Sequence changes in a minibinder against a bacterial thioredoxin-like protein

The starting design is an 89-residue minibinder that lays its first and third helices against a bacterial thioredoxin-like fold domain-containing protein.

Target sequence: MKIELFRTILCPRCLFVSRILKKIVADSPHLELETIEVATNLTQTRQAGIKTVPAIRIGNDVLTGIILTPRMIRRFIDQHLPDDAAGQNRPGH

Starting design: NPNRPPSPAEFDVFDEDMQDFLEEMEEEMQNPDPKGAAERMRRKARHIVKKHPFREHVMIVIGYFTSFMSNMGFSPAETAAMVAKILAN

Here is the predicted structure of the unmutated complex.
Amino acid sequence: MKIELFRTILCPRCLFVSRILKKIVADSPHLELETIEVATNLTQTRQAGIKTVPAIRIGNDVLTGIILTPRMIRRFIDQHLPDDAAGQNRPGH
Amino acid sequence: NPNRPPSPAEFDVFDEDMQDFLEEMEEEMQNPDPKGAAERMRRKARHIVKKHPFREHVMIVIGYFTSFMSNMGFSPAETAAMVAKILAN
């Protein structure tokens, strides 16, 4: 599952959100993170409807806000996982 | 040297402290007493920056705190005064 992070240079909040996403993806082989620099991807950013950063997109859904907590980020990712890919049914894996 | 990048282990501890800080901040954004909310978040921000003095950690905390203050309707001057208290020795 592809997770897109829309960010800019010189954005301290974006730095923290990026770290949280990298840790989540590192622990989950079914997840993939793409970081999108808004300044060099204006068309893609506009087409996604992104008005502010940091913004996290999965498919056509966007999570954004002043305070994106680790719990909000994990919940957003979990809501987009397929039921069998949620991984809680892997005994002996 | 606060200018060196934090190690992965140092960042992991920071990330744990930030989880609680940001959850409290999100709750305080709804508080009907913005002055009391701002003072509580200032004290928590100070605790984190004293525990995590690396430049990158401090920038993250101050970035969140200034965004919080703006959202709560505080002026740039009021925000700068509180940031000075967060960073004071």
């Amino acid at each position: 599952m592809k997770i897109e992070l829309f960010r800019t240079i010189l954005c301290p909040r974006c730095l923290f959100v990026s770290r949280i996403l990298k840790k989540i993806v590192a622990d989950s082989p079914h997840l993939e993170l793409e970081t999108i620099e808004v300044a060099t991807n204006l068309t893609q950013t506009r087409q996604a409807g992104i008005k502010t950063v940091p913004a996290i997109r999965i498919g056509n859904d966007v999570l954004t806000g002043i305070i994106l907590t680790p719990r909000m980020i994990r919940r957003f990712i979990d809501q987009h996982l397929p039921d069998d890919a949620a991984g809680q049914n892997r005994p002996g894996h | 040297n606060p200018n060196r990048p934090p190690s992965p282990a140092e960042f992991d501890v920071f990330d744990e402290d930030m989880q609680d800080f940001l959850e409290e901040m999100e709750e305080e954004m709804q508080n009907p007493d913005p002055k009391g909310a701002a003072e509580r978040m200032r004290r928590k921000a100070r605790h984190i920056v004293k525990k995590h003095p690396f430049r990158e950690h401090v920038m993250i905390v101050i970035g969140y705190f200034t965004s919080f203050m703006s959202n709560m309707g505080f002026s740039p001057a009021e925000t700068a005064a509180m940031v000075a208290k967060i960073l004071a020795n």

Binder residues Met18, Leu22, Met25, Met29, Ile60 and Tyr64 cover a hydrophobic patch running from the target's helical Phe16 to its loop residue Ile67. Around it, binder Asp12, Asp15 and Glu23 form salt bridges with a basic rim comprising target Arg19, Lys23 and Arg71. All structures and outcomes here come from structure prediction and its interface score, not from experiment.

(1) The first trial puts tryptophan in place of Met59, which grazes target Pro12, and aspartate in place of Tyr64, which rests against target Arg13, Phe16 and Ile67. The modelled interaction gets much weaker. The tryptophan reaches target Leu10, Cys11, Pro12 and Leu15, but the aspartate only brushes Arg13, and binder Ser67 loses its hydrogen bond. Losing the tyrosine ring probably outweighs the added packing.

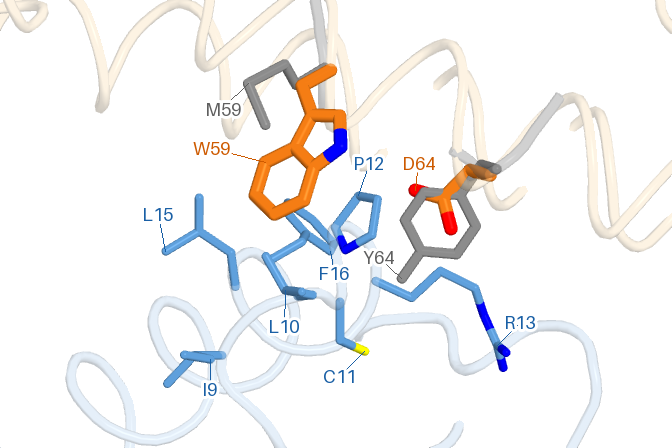
Aspartate in place of Tyr64 and tryptophan in place of Met59 near target Pro12, Arg13 and Phe16, with old side chains gray, new ones orange and target residues blue. Only one of the repeated predictions is pictured each time, with dashes for its possible hydrogen bonds; a bond that most other predictions lack is treated as absent in the text.

(2) Tyrosine goes in place of Glu23, which contacts target Thr69 and pairs with Arg71, and leucine in place of Gly63, which skims target Pro12 and Arg13. The variant ranks far worse. The tyrosine lies against Arg71 without a salt bridge, the leucine meets Pro12 and Arg13, and binder Leu22 and Asn71 lose loop contacts. Lost charge pairing or added bulk could be responsible.

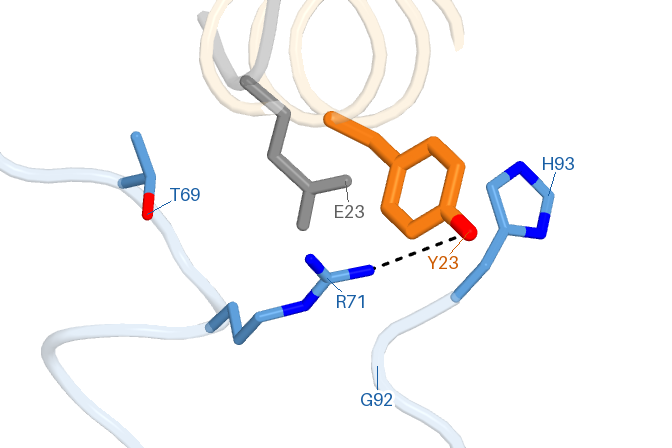
Tyrosine in place of Glu23, beside target Thr69 and Arg71.

(3) Aspartate in place of Tyr64, over the hydrophobic patch, now accompanies glycine in place of Asn71, which touches target Ile66. Predicted affinity is much lower, and no reliable pose emerges. Both changes remove packing surface, and glycine may also loosen the third helix.

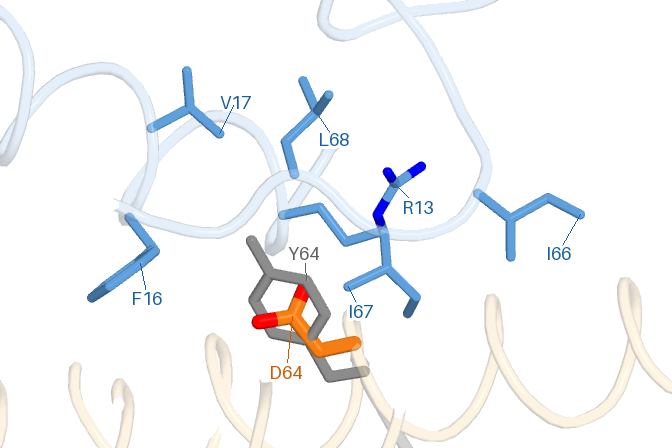
Aspartate in place of Tyr64, with target Arg13, Phe16 and Ile67.

(4) This trial has histidine in place of Gln19, beside target Pro70, and methionine in place of Ile60, against target Leu15 and Phe16. It ranks about level with the starting design, which remains the running best. Both new residues keep the old partners, suggesting some tolerance for side chains of similar size and character.

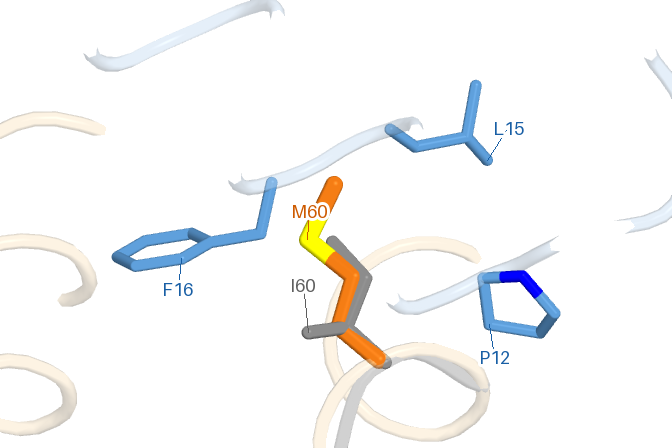
Methionine in place of Ile60, near target Leu15 and Phe16.

(5) Asparagine stands in place of Asp12, which pairs with target Lys23, and tyrosine in place of Gln19, which touches target Pro70. The variant comes out ahead in the prediction and becomes the running best. The asparagine hydrogen-bonds to Lys23, while the tyrosine spans target Pro70 and Phe16, which binder Asp15 now touches too. Wider coverage of the patch may help, although neither change is tested alone.

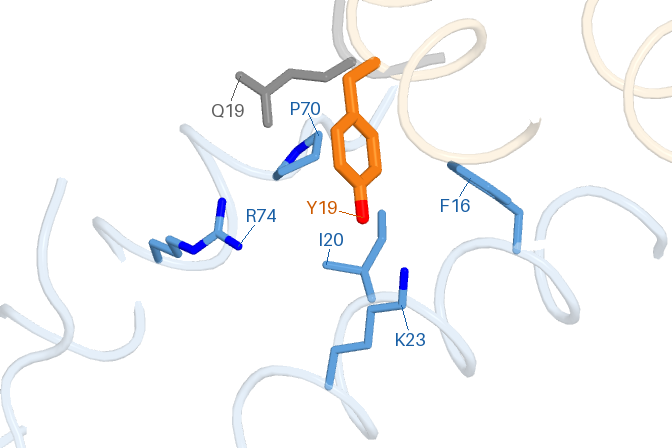
Tyrosine in place of Gln19, with target Phe16 and Pro70.

(6) Isoleucine goes in place of Asp15, which touches target Phe16 and bridges Arg19 and Lys23, and methionine in place of Leu22, which contacts target Phe16 and Ile67. The result is far inferior by the score, with no dependable placement of the binder. Removing a carboxylate from between two positive charges is a likely cost.

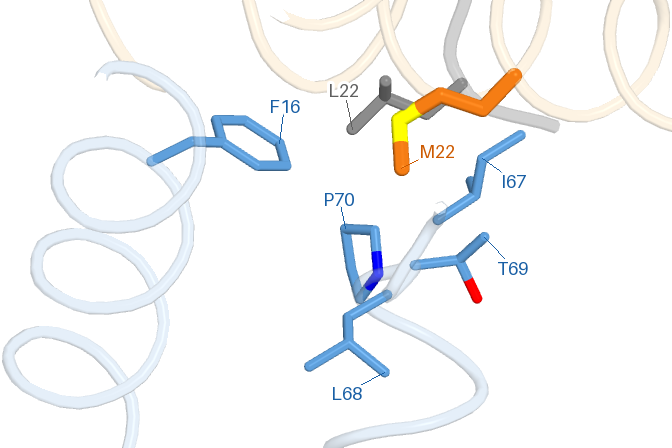
Methionine in place of Leu22, near target Phe16 and Ile67.

(7) The third helix takes phenylalanine in place of Met59, serine in place of Gly63 and methionine in place of Tyr64. Met59 and Gly63 only graze the target around Pro12, whereas Tyr64 covers target Arg13, Phe16 and Ile67. Predicted affinity falls steeply. The pose is uncertain, but the result fits the earlier losses involving Tyr64.

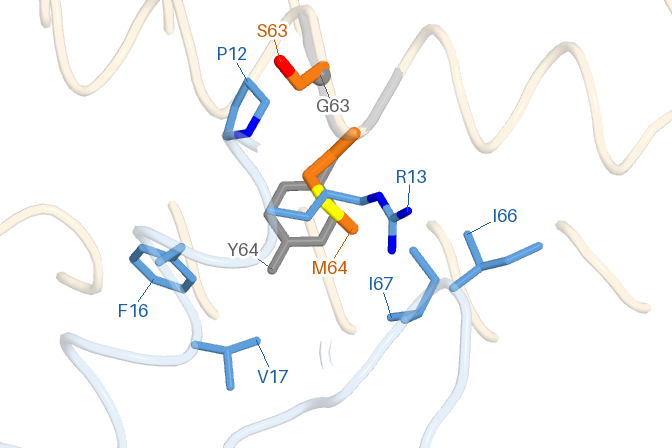
Methionine in place of Tyr64 and serine in place of Gly63, overlaid near target Pro12, Arg13 and Phe16.

(8) Tryptophan is tried in place of Phe11, which leans on target Arg19, with tyrosine in place of Asp15, the partner of target Arg19 and Lys23. The modelled interaction weakens greatly. Both rings contact Arg19, and the tyrosine hydrogen-bonds to it while touching target Phe16 and Lys23. However, both salt bridges vanish, as does binder Asn12's hydrogen bond. Neutral contacts seem a poor substitute for charge here.

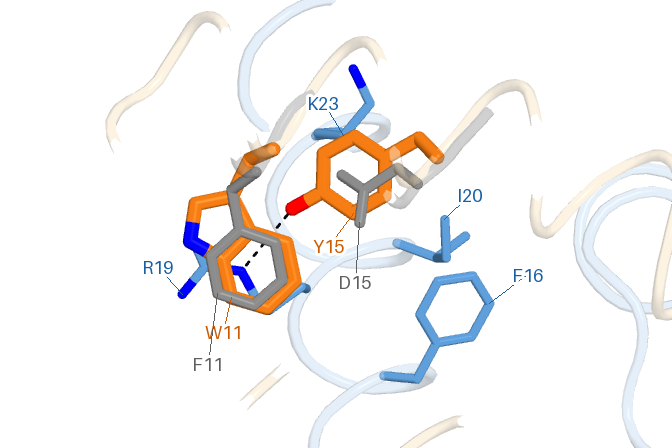
Tyrosine in place of Asp15 and tryptophan in place of Phe11, beside target Arg19 and Lys23.

(9) The changes are tryptophan in place of Asn12, lysine in place of Gly63 and isoleucine in place of Ser67. Asn12 and Ser67 hydrogen-bond to target Lys23 and Arg13 respectively, and Gly63 lies near that arginine. The variant ranks far worse and cannot be placed with confidence. Two polar partners are removed, and the lysine may crowd or repel Arg13.

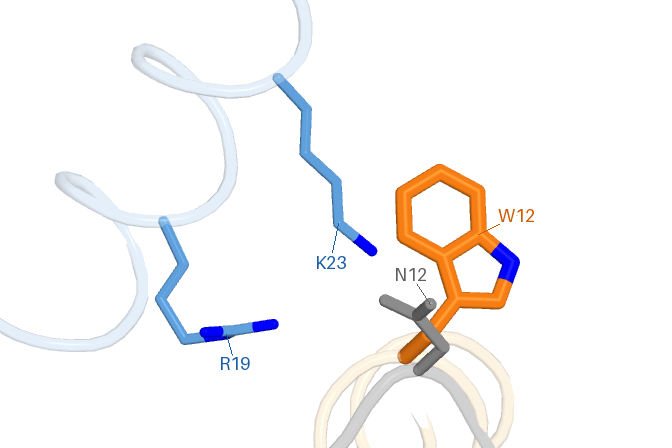
Tryptophan in place of Asn12, overlaid near target Arg19 and Lys23.

(10) Phenylalanine goes in place of Met18, which contacts target Phe16, and valine in place of Met29, which contacts target Ile67. This pair falls far behind in the prediction. No trustworthy pose explains why, though flexible methionines may fit where a rigid ring or a short, branched side chain cannot.

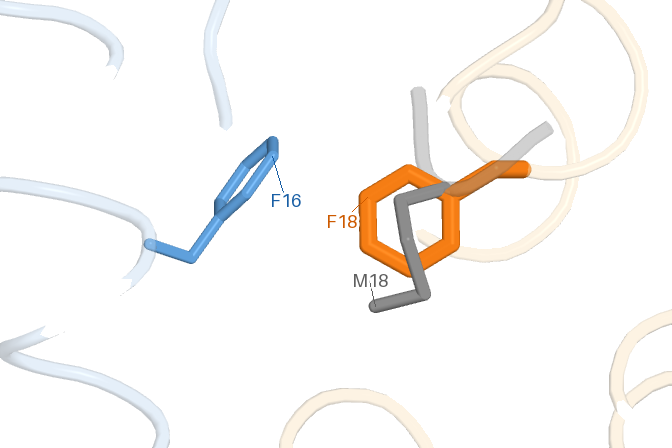
Phenylalanine in place of Met18, beside target Phe16.

(11) This trial combines glutamate in place of Phe11, leucine in place of Glu26 and alanine in place of Ser67. The old residues respectively lie against target Arg19, pair with Arg71 and hydrogen-bond to Arg13. Predicted affinity is far lower. The binder adopts another pose, with the new residues only brushing target Lys51, Thr52, Ala39, Leu42 and Ile9. Giving up three arginine contacts together may unseat it.

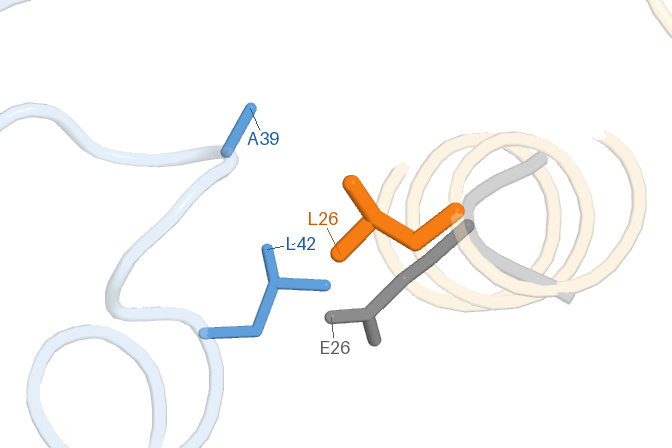
Leucine in place of Glu26, with the binders superposed near target Ala39 and Leu42.

(12) Aspartate is put in place of Glu26, histidine in place of Met29 and aspartate in place of Ser67, altering the partners of target Arg71, Ile67 and Arg13 respectively. By the score, the variant is greatly inferior. Both aspartates form salt bridges with their arginines, but the histidine makes no lasting contact, binder Tyr64 leaves target Ile67, and binder Phe14 leaves target Phe16. Charge pairing apparently cannot offset the lost hydrophobic cover.

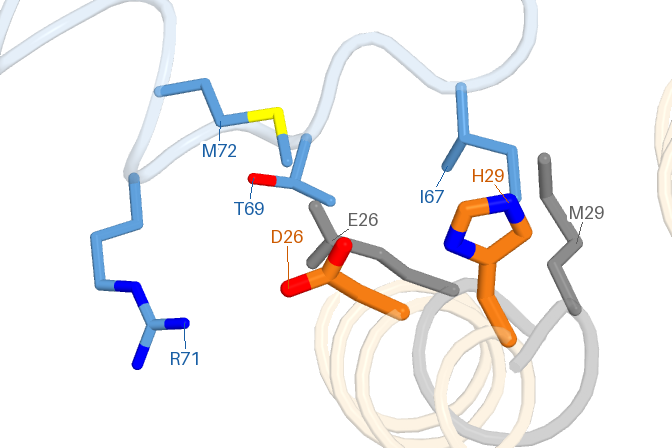
Aspartate in place of Glu26 and histidine in place of Met29, near target Ile67 and Arg71.

(13) Aspartate in place of Phe11, which rests on target Arg19, comes with tryptophan in place of Gly63, close to target Pro12 and Arg13. The modelled interaction is much weaker, and the pose unresolved. Every replacement of Gly63 accompanies a large loss, suggesting limited room, although none is tested alone.

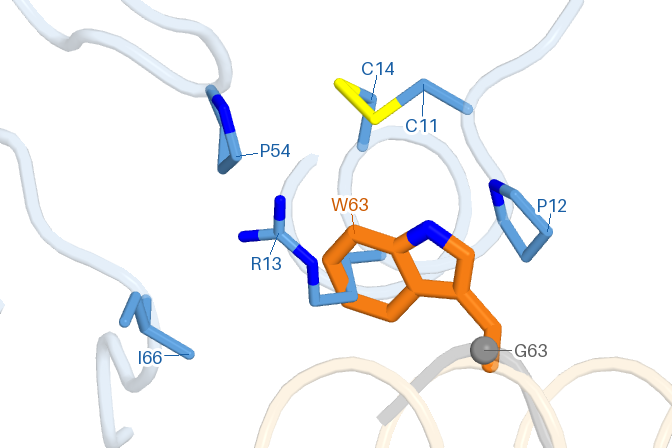
Tryptophan in place of Gly63, overlaid near target Pro12, Arg13 and Ile66.

(14) Phenylalanine in place of Met18 is paired with valine in place of Tyr19. Both old residues contact target Phe16, and the tyrosine also meets Pro70. The design ranks far below the running best, without a credible pose. The phenylalanine shared with trial 10 may be at fault, but valine also offers less reach and suits helices poorly.

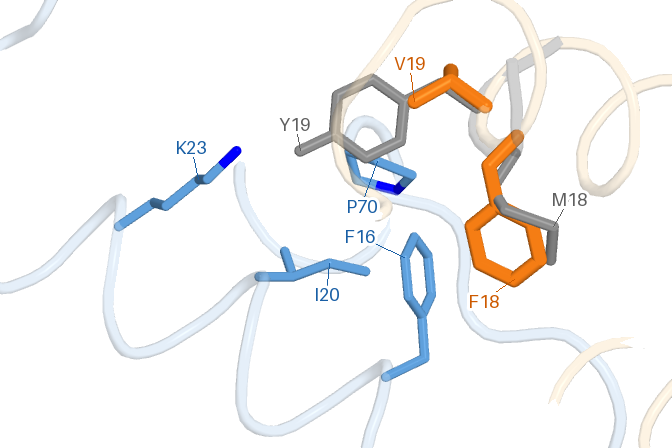
Valine in place of Tyr19 and phenylalanine in place of Met18, overlaid near target Phe16 and Pro70.

(15) Aspartate goes in place of Phe14 and glutamate in place of Tyr64, two rings that border target Phe16. Predicted affinity drops sharply, leaving no well-defined pose. Burying two carboxylates against a nonpolar surface is probably costly.

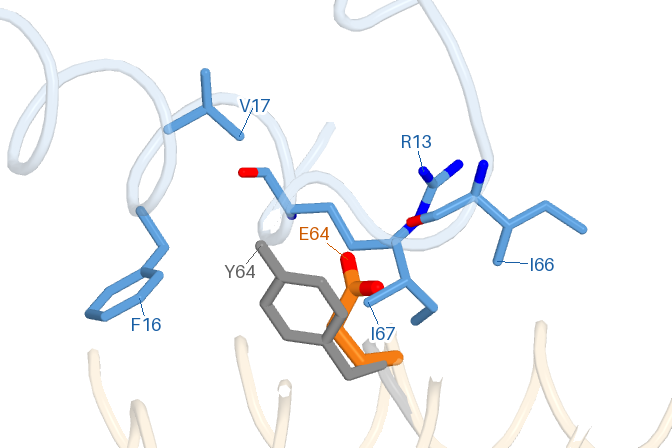
Glutamate in place of Tyr64, overlaid near target Arg13, Phe16 and Ile67.

(16) The first helix takes alanine in place of Phe11, aspartate in place of Asn12 and lysine in place of Glu26. The old residues respectively touch target Arg19, hydrogen-bond to Lys23 and pair with Arg71. The modelled interaction gets stronger, and all three changes are carried forward. The alanine scarcely reaches Arg19, the aspartate bridges Arg19 and Lys23, and the lysine lies against target Met72. Binder Glu23 gains a hydrogen bond to target Thr69. Restored charge at position 12 may contribute, but its share is unknown.

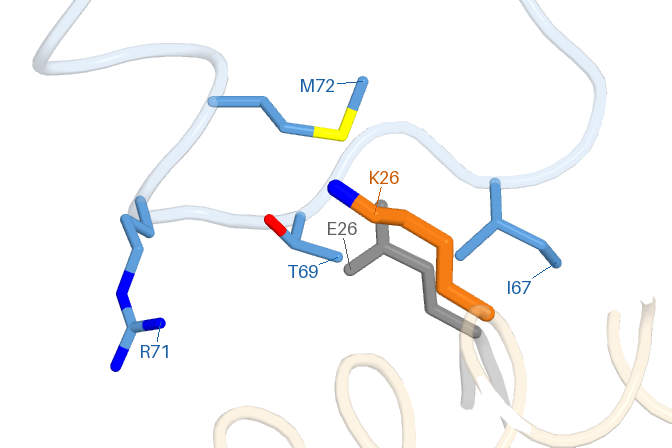
Lysine in place of Glu26, with target Arg71 and Met72.

(17) Leucine stands in place of Tyr19, which contacts target Pro70 and hydrogen-bonds to Arg71, and methionine in place of Leu22, between target Phe16 and Ile67. The variant comes out far behind in the prediction. The methionine keeps both partners and adds target Thr69, but the new leucine touches only Pro70. Binder Asp12 loses its bridge to target Arg19, and binder Glu23 its hydrogen bond, so thinner polar contact may explain the decline.

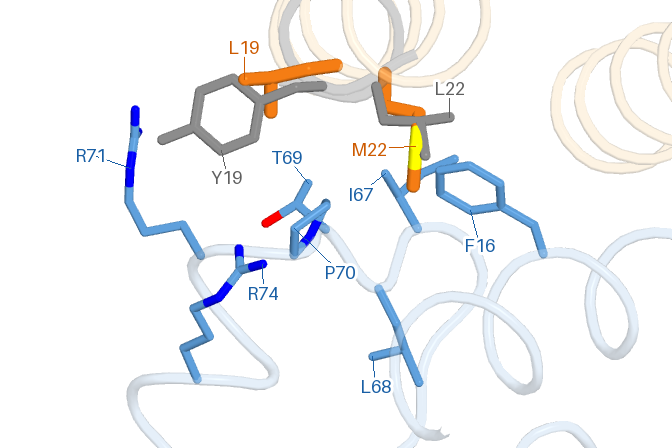
Methionine in place of Leu22 and leucine in place of Tyr19, near target Phe16, Ile67 and Pro70.

(18) Glutamine goes in place of Tyr19, the neighbour of target Pro70 and Arg71, and asparagine in place of His57, which has no consistent target contact. Predicted affinity is higher, making this the running best. The glutamine keeps both neighbours and hydrogen-bonds to the Arg71 backbone, while the asparagine hydrogen-bonds to target Arg19. The same Asp12 and Glu23 bonds are lost as in trial 17, so the new hydrogen bonds may compensate.

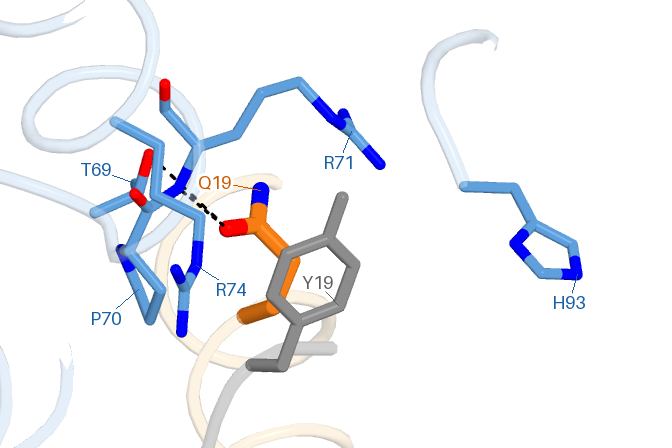
Glutamine in place of Tyr19, beside target Pro70 and Arg71.

The design from trial 18 is the best overall, ranking far above the start with a confidently predicted interface. Positions 12 and 19 have regained their starting residues, leaving alanine in place of Phe11, lysine in place of Glu26 and asparagine in place of His57.

Final design: NPNRPPSPAEADVFDEDMQDFLEEMKEEMQNPDPKGAAERMRRKARHIVKKHPFRENVMIVIGYFTSFMSNMGFSPAETAAMVAKILAN

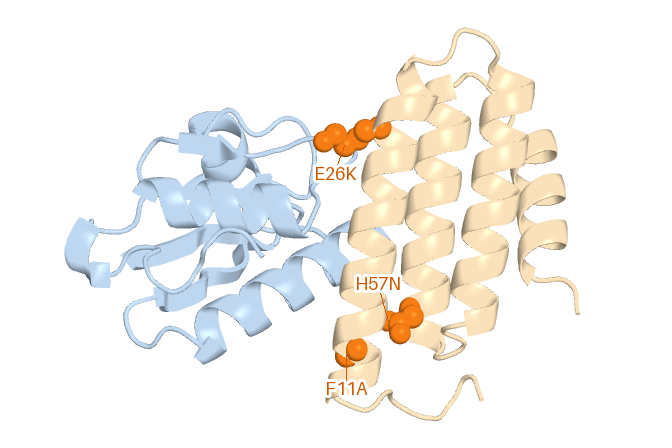
The final complex, with the target pale blue, the binder pale orange and side chains that differ from the start as orange spheres.

The predictions favor a binder that covers the target's hydrophobic patch. Binder Phe14, Met18, Leu22, Ile60 and Tyr64 surround target Phe16, while binder Leu22, Met25, Lys26 and Met29 cover target Ile67. The preferred pattern is aromatic at 14 and 64, aliphatic at 18, 22, 25, 29 and 60, and glycine at 63.

At the rim, the predictions favor acids at binder positions 12 and 15 facing target Lys23, and at 23 and 56 facing target Arg71 and Arg19 respectively. Hydrogen-bonding side chains suit binder positions 19, 57 and 67, and position 11 can be small. Because the changes come in combinations, each preference is an inference. The predictions argue against charges on the hydrophobic patch, bulk at 63, phenylalanine at 18, methionine at 22, purely aliphatic residues at 19, and giving up binder Asp15 or Tyr64.